# Shaping a minibinder for a transglycosylase SLT domain

The target was a bacterial transglycosylase SLT domain-containing protein.

Target sequence: MNPLLLTLCTIMPSALPMSKQQTKNVCKYEKLITIESKKNGLEPALLASLIYIESAFKPRVVSKSNACGLTQVIPKYTGGPETGYKKYTCEQLKNPRTSIIVGAKILGYLKRVYAKGNEDNALCMYAAGTICLKNKTLHETLFYVRKVRTVYDTITNDC

Starting binder: SIERPPPGFPIIAPEIVRRLADDVEEELRAMDDHSPEKREIFRLLDEIIREVERGGDDDDGGDDPSPEQRRRDALLERLVDRLTRLLRRLMQ

Folding the sequences together gives this model.
Amino acid sequence: MNPLLLTLCTIMPSALPMSKQQTKNVCKYEKLITIESKKNGLEPALLASLIYIESAFKPRVVSKSNACGLTQVIPKYTGGPETGYKKYTCEQLKNPRTSIIVGAKILGYLKRVYAKGNEDNALCMYAAGTICLKNKTLHETLFYVRKVRTVYDTITNDC
Amino acid sequence: SIERPPPGFPIIAPEIVRRLADDVEEELRAMDDHSPEKREIFRLLDEIIREVERGGDDDDGGDDPSPEQRRRDALLERLVDRLTRLLRRLMQ
Repeated sequence: MNPLLLTLCTIMPSALPMSKQQTKNVCKYEKLITIESKKNGLEPALLASLIYIESAFKPRVVSKSNACGLTQVIPKYTGGPETGYKKYTCEQLKNPRTSIIVGAKILGYLKRVYAKGNEDNALCMYAAGTICLKNKTLHETLFYVRKVRTVYDTITNDC
Repeated sequence: SIERPPPGFPIIAPEIVRRLADDVEEELRAMDDHSPEKREIFRLLDEIIREVERGGDDDDGGDDPSPEQRRRDALLERLVDRLTRLLRRLMQ
């Protein structure tokens, strides 16, 4: 049995506070999360943890800062190499498939290109932008990074 | 050579700063701590937000930042550096 592949659908509801609807969403999206994570050099558990913190697996969330969808991408800041030079609208990013594809591309790009494999710096940049490159210790104090890492540790350590 | 950050990764953007500020405020309000560092962090967050909101995002045409944008970015970098130091002390 491969615990990394077995089931976000099984692990996340058992390890984290989740409603029935959040559980249904995890189970609905787990294959896509796995596929898109692997395409972008990410562990599926990491992307799932990001989605849990960003939107609680609610696909149509829009924040006060106009971050949209499961992965809370800001449409204004799409269109660069991290999104394959494609610009996205908020309505597009509310589509679960689009949000997962785009969020995985962004995080994977940050990890590969700017963070040189360091996941905490990639999470820092996902939340706070490229200031994390100039301030290389910001990721240590950023509550977002701690929250995502705590979820990740929780769901990868329940065996 | 240096590439400009992609449009999705600005150094400082009002939406990203607001999100950072909301996250920091939420966590600090959950703490039962009244240290001088906490008060200074709230003042610093207010200053960061004011500076970002003054700049606006109407300036989306050029690849090179304007002199005004460079001054704003330098100020914001100093403010974030100070924020990092205060957060580190508070969390010790």

All structures here were computed, as was every verdict on whether binding rose, fell or held; nothing was measured.

## The N-terminal loop and the helices

The first trial made P6T in the binder's N-terminal loop, where Pro6 rested against the target's Pro81 and Tyr114. Compared with the reference (the best design so far, here the starting one), predicted binding was equivalent. Thr6 kept no lasting contact, suggesting that the proline's contacts contributed little.

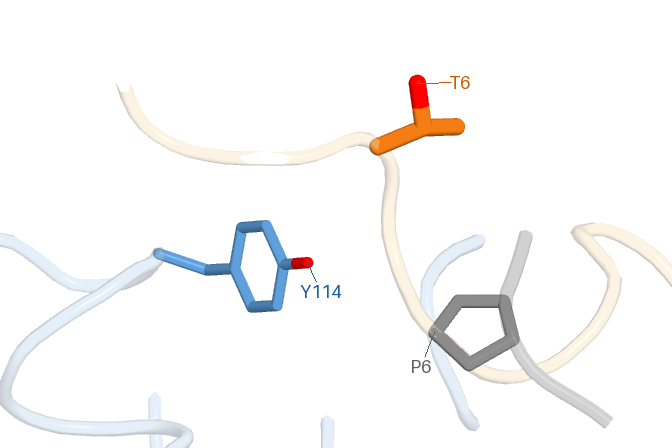
P6T near target Tyr114, with the old binder overlaid on the new pose, the old side chain gray, the new one orange and target residues blue. Dashes in these pictures mark polar contacts in a single prediction; the text goes by what most predictions agree on, which may be fewer bonds.

Next came G8I, E15R and E77I. Loop residue Gly8 grazed the target's Tyr77. Glu15, in helix 1, met target Ser65, formed a salt bridge with Lys76 and hydrogen-bonded to Tyr77, while Glu77, in helix 3, paired with target Lys134. The prediction: no real change in binding. Ile8 reached target Gly80, Arg15 kept only Ser65, and Ile77 lay against Ile131 and Lys134. Both salt bridges were gone, though gains may have masked losses.

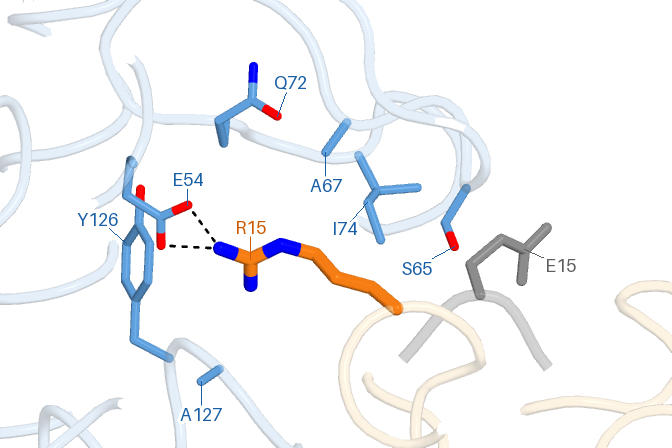
E15R with target Glu54, Ser65, Gln72 and Ile74.

V24A, L87I and R88E followed. Val24 in helix 1 and Leu87 in helix 3 touched the target's Phe143, and Arg88 formed a salt bridge with its Glu140. The predicted effect was neither stronger nor weaker binding. Ala24 and Ile87 still reached Phe143. Glu88 faced a like charge but kept the hydrogen bond to target Thr137, which perhaps softened the change.

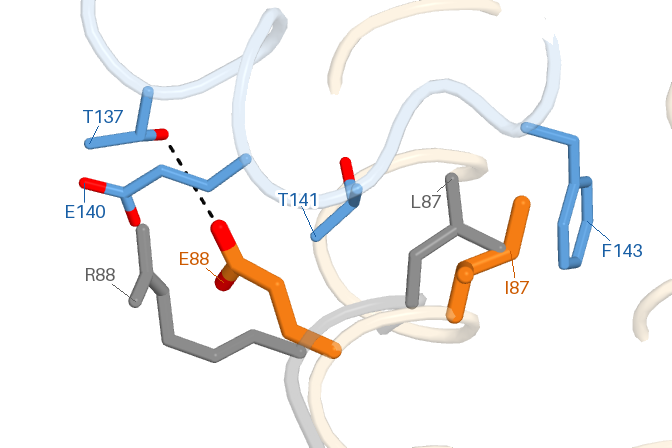
R88E and L87I with target Thr137, Glu140, Thr141 and Phe143.

P7A replaced a loop proline that only brushed the target's Gly80. This binder was expected to bind about as avidly as the reference. Ala7 merely skimmed target Pro81, consistent with a peripheral position.

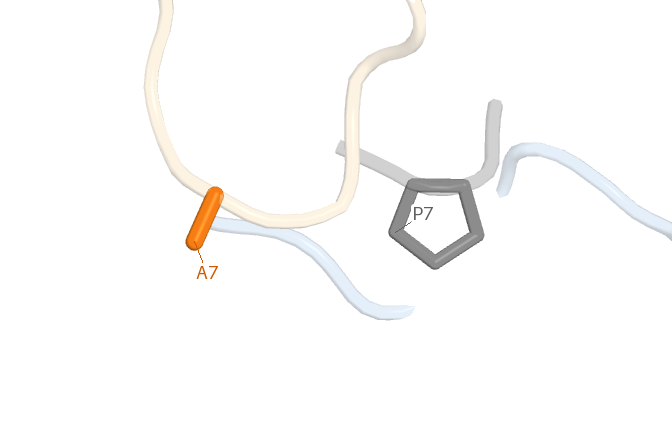
P7A, with the old binder overlaid on the new pose.

## Along helix 1 and beside it

I16Y changed a helix 1 residue nestled against the target's Ile74 and Ala128. The binder was predicted to be far tighter and became the reference. Tyr16 kept both contacts and added target Tyr77 and Gly129, while binder Arg19 and Asp23 gained contacts too. The broad aromatic ring probably covered a surface that isoleucine could only partly reach.

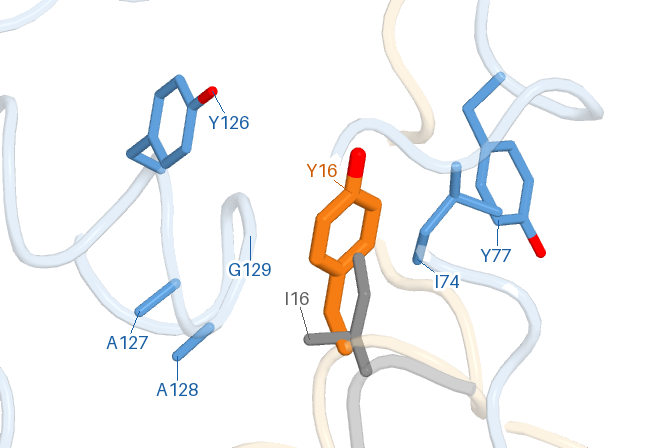
I16Y with target Ile74, Tyr77, Ala128 and Gly129.

One turn along, L20F replaced a leucine touching the target's Leu142. It made for a worse predicted binder. Phe20 reached target Ala128 and Ile131 as well, but binder Pro10, Ile12 and Tyr16 each lost a contact. The bulkier ring may have nudged its neighbors out of place.

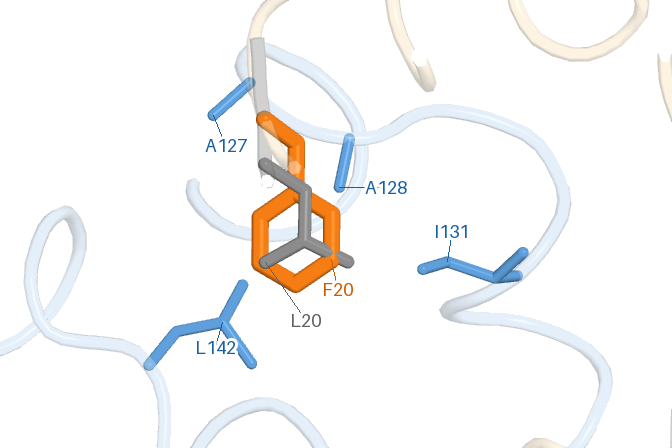
L20F with target Ala128, Ile131 and Leu142.

V80L enlarged a helix 3 residue lying against the target's Lys134. Modelled binding matched the reference. Leu80 added target Ile131 and Asn135, but binder Asp81 lost its hydrogen bond to Asn135, possibly an even trade.

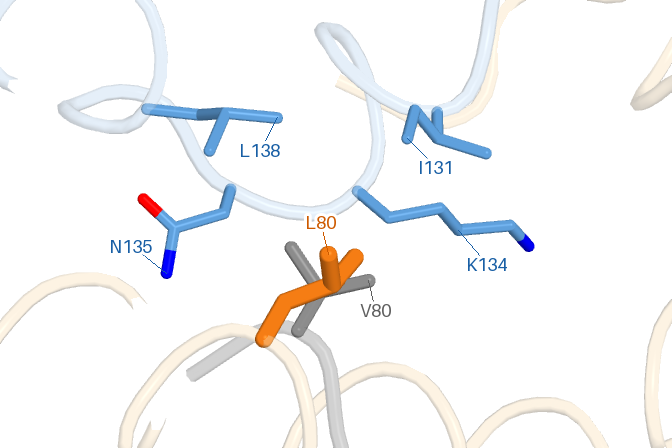
V80L with target Ile131, Lys134, Asn135 and Leu138.

The next trial combined V17M, R19F and L87R. Val17 grazed the target's Ile131, Arg19 formed a salt bridge with its Glu54, and Leu87 sat against its Thr141 and Phe143. The prediction: a far worse binder. The complex could not be modelled reliably. Removing a charge pair and putting a charge beside Phe143 were both plausible causes, but neither was tested alone.

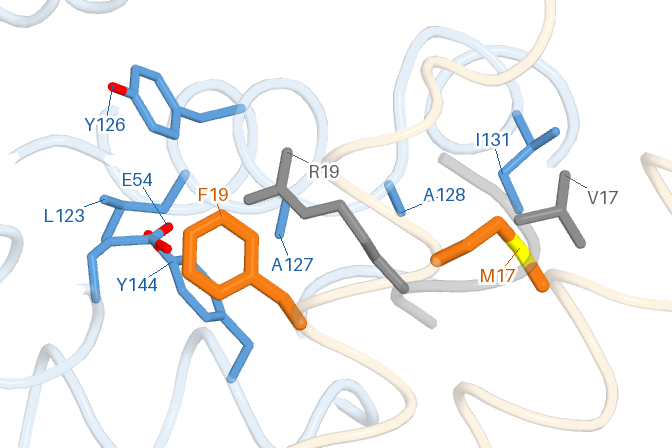
R19F and V17M overlaid on the earlier pose, with target Glu54, Ala127 and Ile131.

L20P, E26V and E27D all fell in helix 1. Leu20 touched the target's Leu142, and both glutamates paired with its Lys147. The expected effect was much weaker binding, and no trustworthy binding arrangement emerged. Proline tends to disrupt helices, and the other substitutions removed or shortened an acidic side chain, so any of them might have contributed.

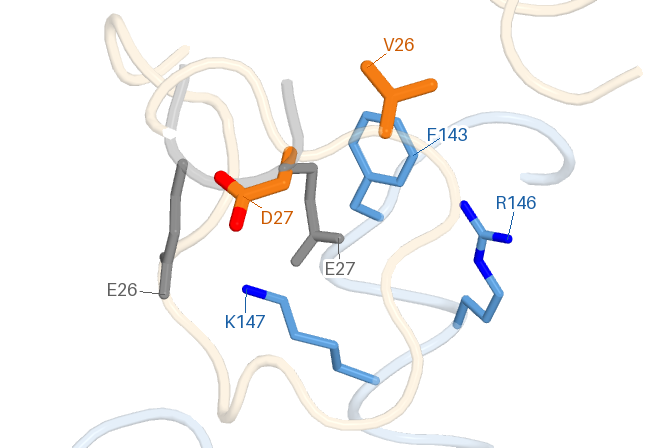
E27D and E26V overlaid on the earlier pose, with target Phe143, Arg146 and Lys147.

## Where the loop meets helix 1

P10N altered a loop proline that touched the target's Tyr77 and made a backbone hydrogen bond to its Thr130. Binding was expected to be about as avid as before. Asn10 held no consistent contact, but binder Pro6 and Leu20 picked up contacts that may have compensated.

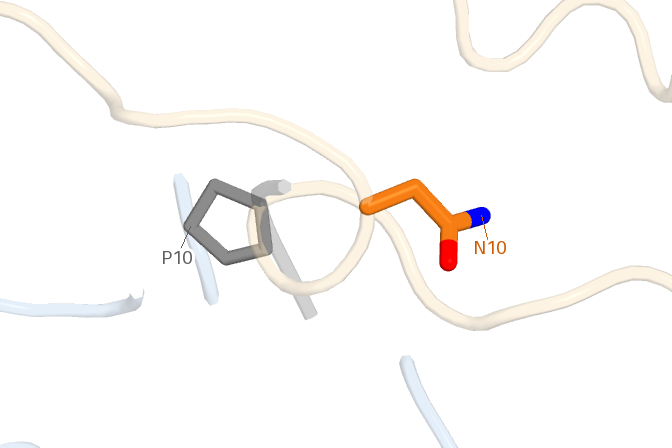
P10N, with the old binder overlaid on the new pose.

F9D replaced the neighboring phenylalanine, which lay against the target's Glu82, Leu110 and Thr130. The binder was modelled as tighter and became the new reference. Asp9 had no persistent partner, so its own contacts did not explain the gain. The loop may have resettled: binder Glu3 now paired with target Arg112, and Pro5 met Val113. Binder Arg19 also gained a hydrogen bond to the target's Ala127 backbone.

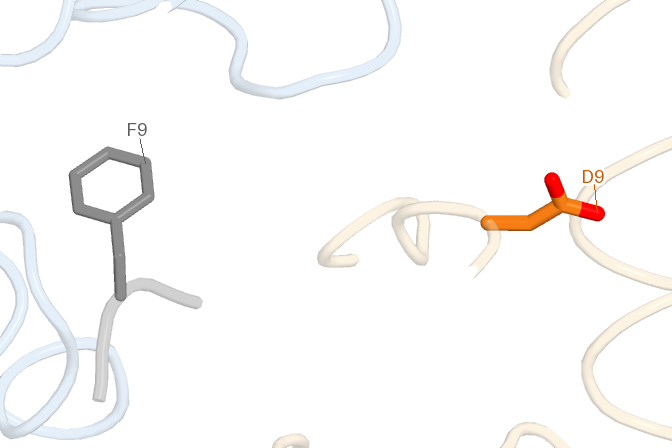
F9D, with the old binder overlaid on the new pose.

E15L removed the glutamate that paired with the target's Lys76 and hydrogen-bonded to its Tyr77. It made for a far worse predicted binder. Leu15 hardly reached Tyr77, and the binder moved on the target. Since arginine had been tolerated in an earlier combination, the need may have been for a long polar side chain more than for a negative charge.

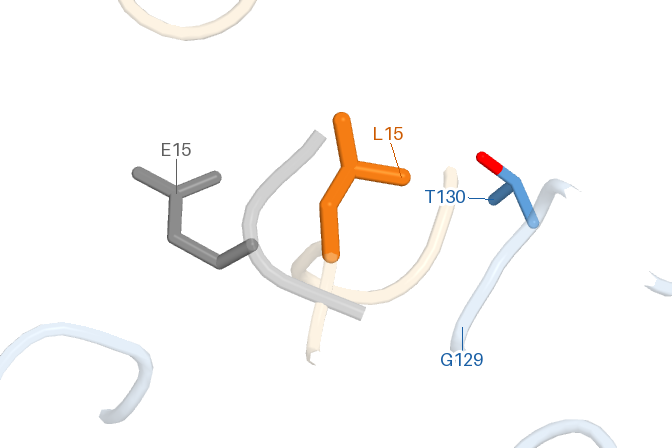
E15L near target Gly129 and Thr130, with the old binder overlaid on the new pose.

I12L swapped a loop isoleucine resting on the target's Ile131 for its isomer. Predicted binding was looser than the reference's. Leu12 only brushed target Thr130, and binder Leu20 and Val80 also lost hydrophobic contacts. Branching close to the backbone probably suited this spot better.

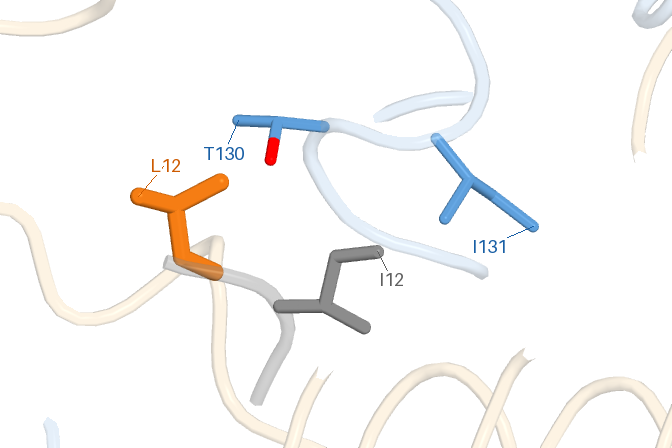
I12L with target Thr130 and Ile131.

Y16Q replaced the ring spanning the target's Ile74, Tyr77 and Ala127 to Gly129. The computed verdict: a worse binder. Gln16 hydrogen-bonded to the target's Tyr126 backbone but gave up Ile74 and Tyr77, and binder Arg19 lost hydrogen bonds to the target's backbone. A new polar bond apparently could not replace aromatic coverage.

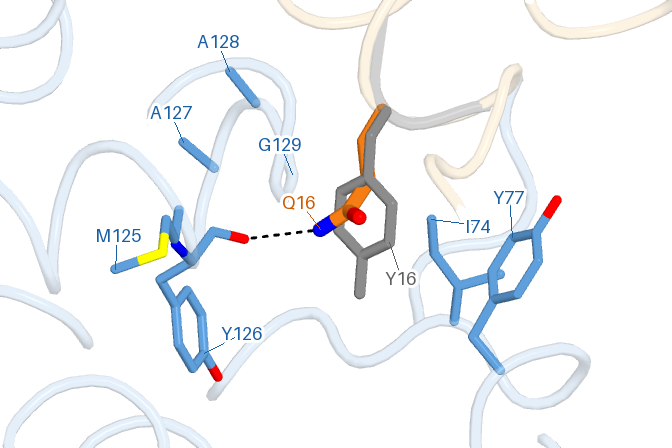
Y16Q with target Ile74, Tyr77, Tyr126, Ala128 and Gly129.

## Across the loop and both helices

A13Y, D23F and E77T came together. Loop residue Ala13 touched the target's Tyr77, Asp23 in helix 1 skimmed its Phe143 and Tyr144, and Glu77 in helix 3 paired with its Lys134. The predicted effect was stronger binding, and this design became the reference. Tyr13 spanned target Tyr77 and Thr130, Phe23 settled against Ala127 and Tyr144, and Thr77 still touched Lys134 without the salt bridge. Added aromatic packing was a plausible reason, though no substitution could be credited alone.

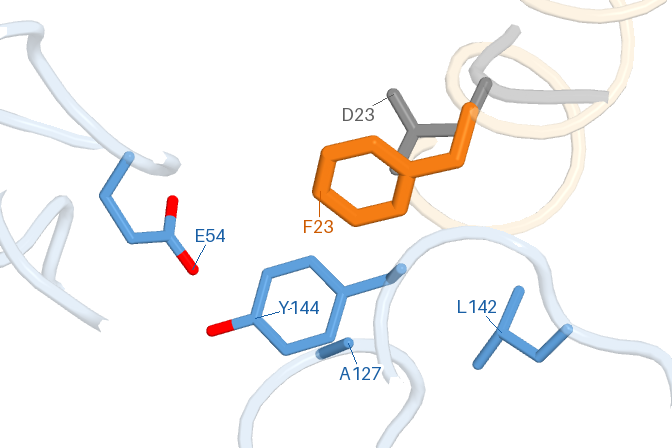
D23F with target Glu54, Ala127, Leu142 and Tyr144.

Then came P6V, E27W and L87W. Pro6 grazed the target's Tyr109 and Tyr114, Glu27 met its Phe143 and Lys147, and Leu87 touched its Thr141 and Phe143. This binder was expected to bind far less avidly. Val6 reached target Pro81, Trp27 found no stable partner, and Trp87 kept only Phe143. The lost Lys147 salt bridge at position 27 or the extra bulk could have been responsible.

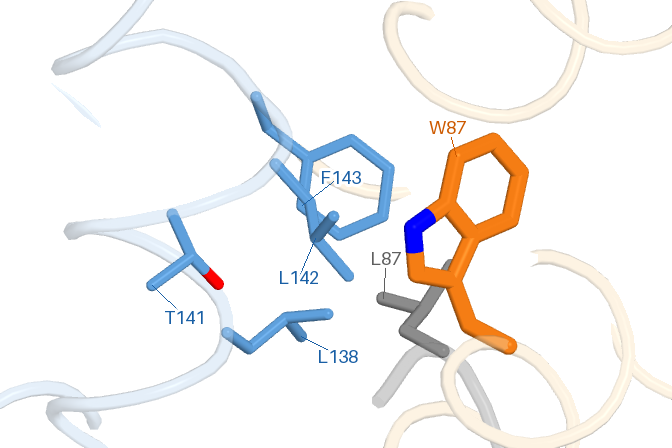
L87W with target Leu138, Thr141, Leu142 and Phe143.

E15L was tried on the current reference, where Glu15 engaged the target's Ile74, Lys76 and Tyr77. Computed binding came out far looser. Leu15 touched only Tyr77 and the binder again slid out of position, supporting the idea that a polar residue here helped set its orientation.

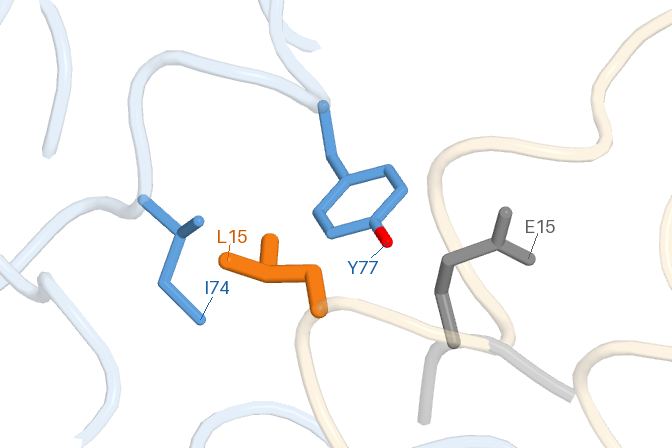
E15L with target Ile74 and Tyr77, with the old binder overlaid on the new pose.

L75V shortened a helix 3 residue with no regular target contact. It left predicted binding essentially unchanged. Val75 also stayed clear of the target, which probably explained the tolerance.

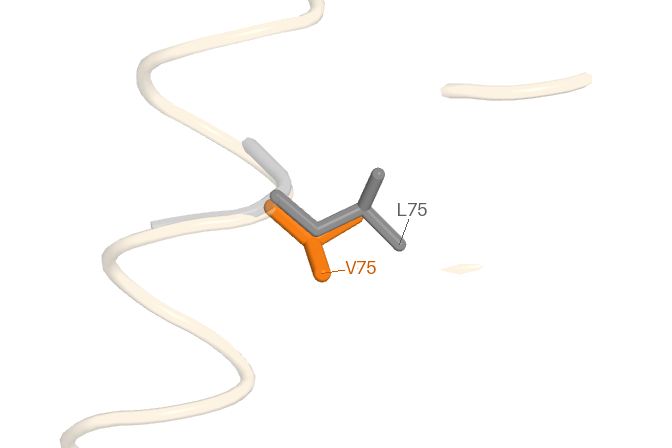
L75V in the binder.

## What the target wants

The best design carried F9D, A13Y, I16Y, D23F and E77T. Its interface was modelled with confidence, and its predicted binding was far better than the start's.

Final binder: SIERPPPGDPIIYPEYVRRLADFVEEELRAMDDHSPEKREIFRLLDEIIREVERGGDDDDGGDDPSPEQRRRDALLTRLVDRLTRLLRRLMQ

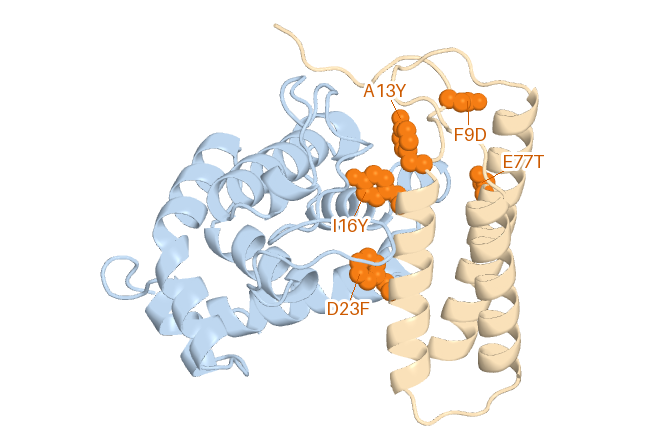
The final complex, with the target pale blue, the binder pale orange and side chains that differ from the start as orange spheres.

The predictions favored an interface centered on helix 1: tyrosine at binder position 16 over the target's Ile74, Tyr77, Ala128 and Gly129, with glutamate at 15 beside its Lys76. Around that core, they preferred Ile12 to leucine, Leu20 to phenylalanine, and Asp9 to phenylalanine. Aromatics at 13 and 23 were favored as part of a group with Thr77.

Binder Arg19 and Glu27, paired with target Glu54 and Lys147, looked worth keeping, as did a medium aliphatic residue at 87 against Phe143, though that evidence came only from combined substitutions. Positions 7, 10, 75 and 80 tolerated the changes tried, as did position 6 with threonine.

The predictions argued most clearly against leucine at 15 and against giving up the ring at 16. More tentatively, they disfavored proline at 20, tryptophan at 27, and arginine or tryptophan at 87.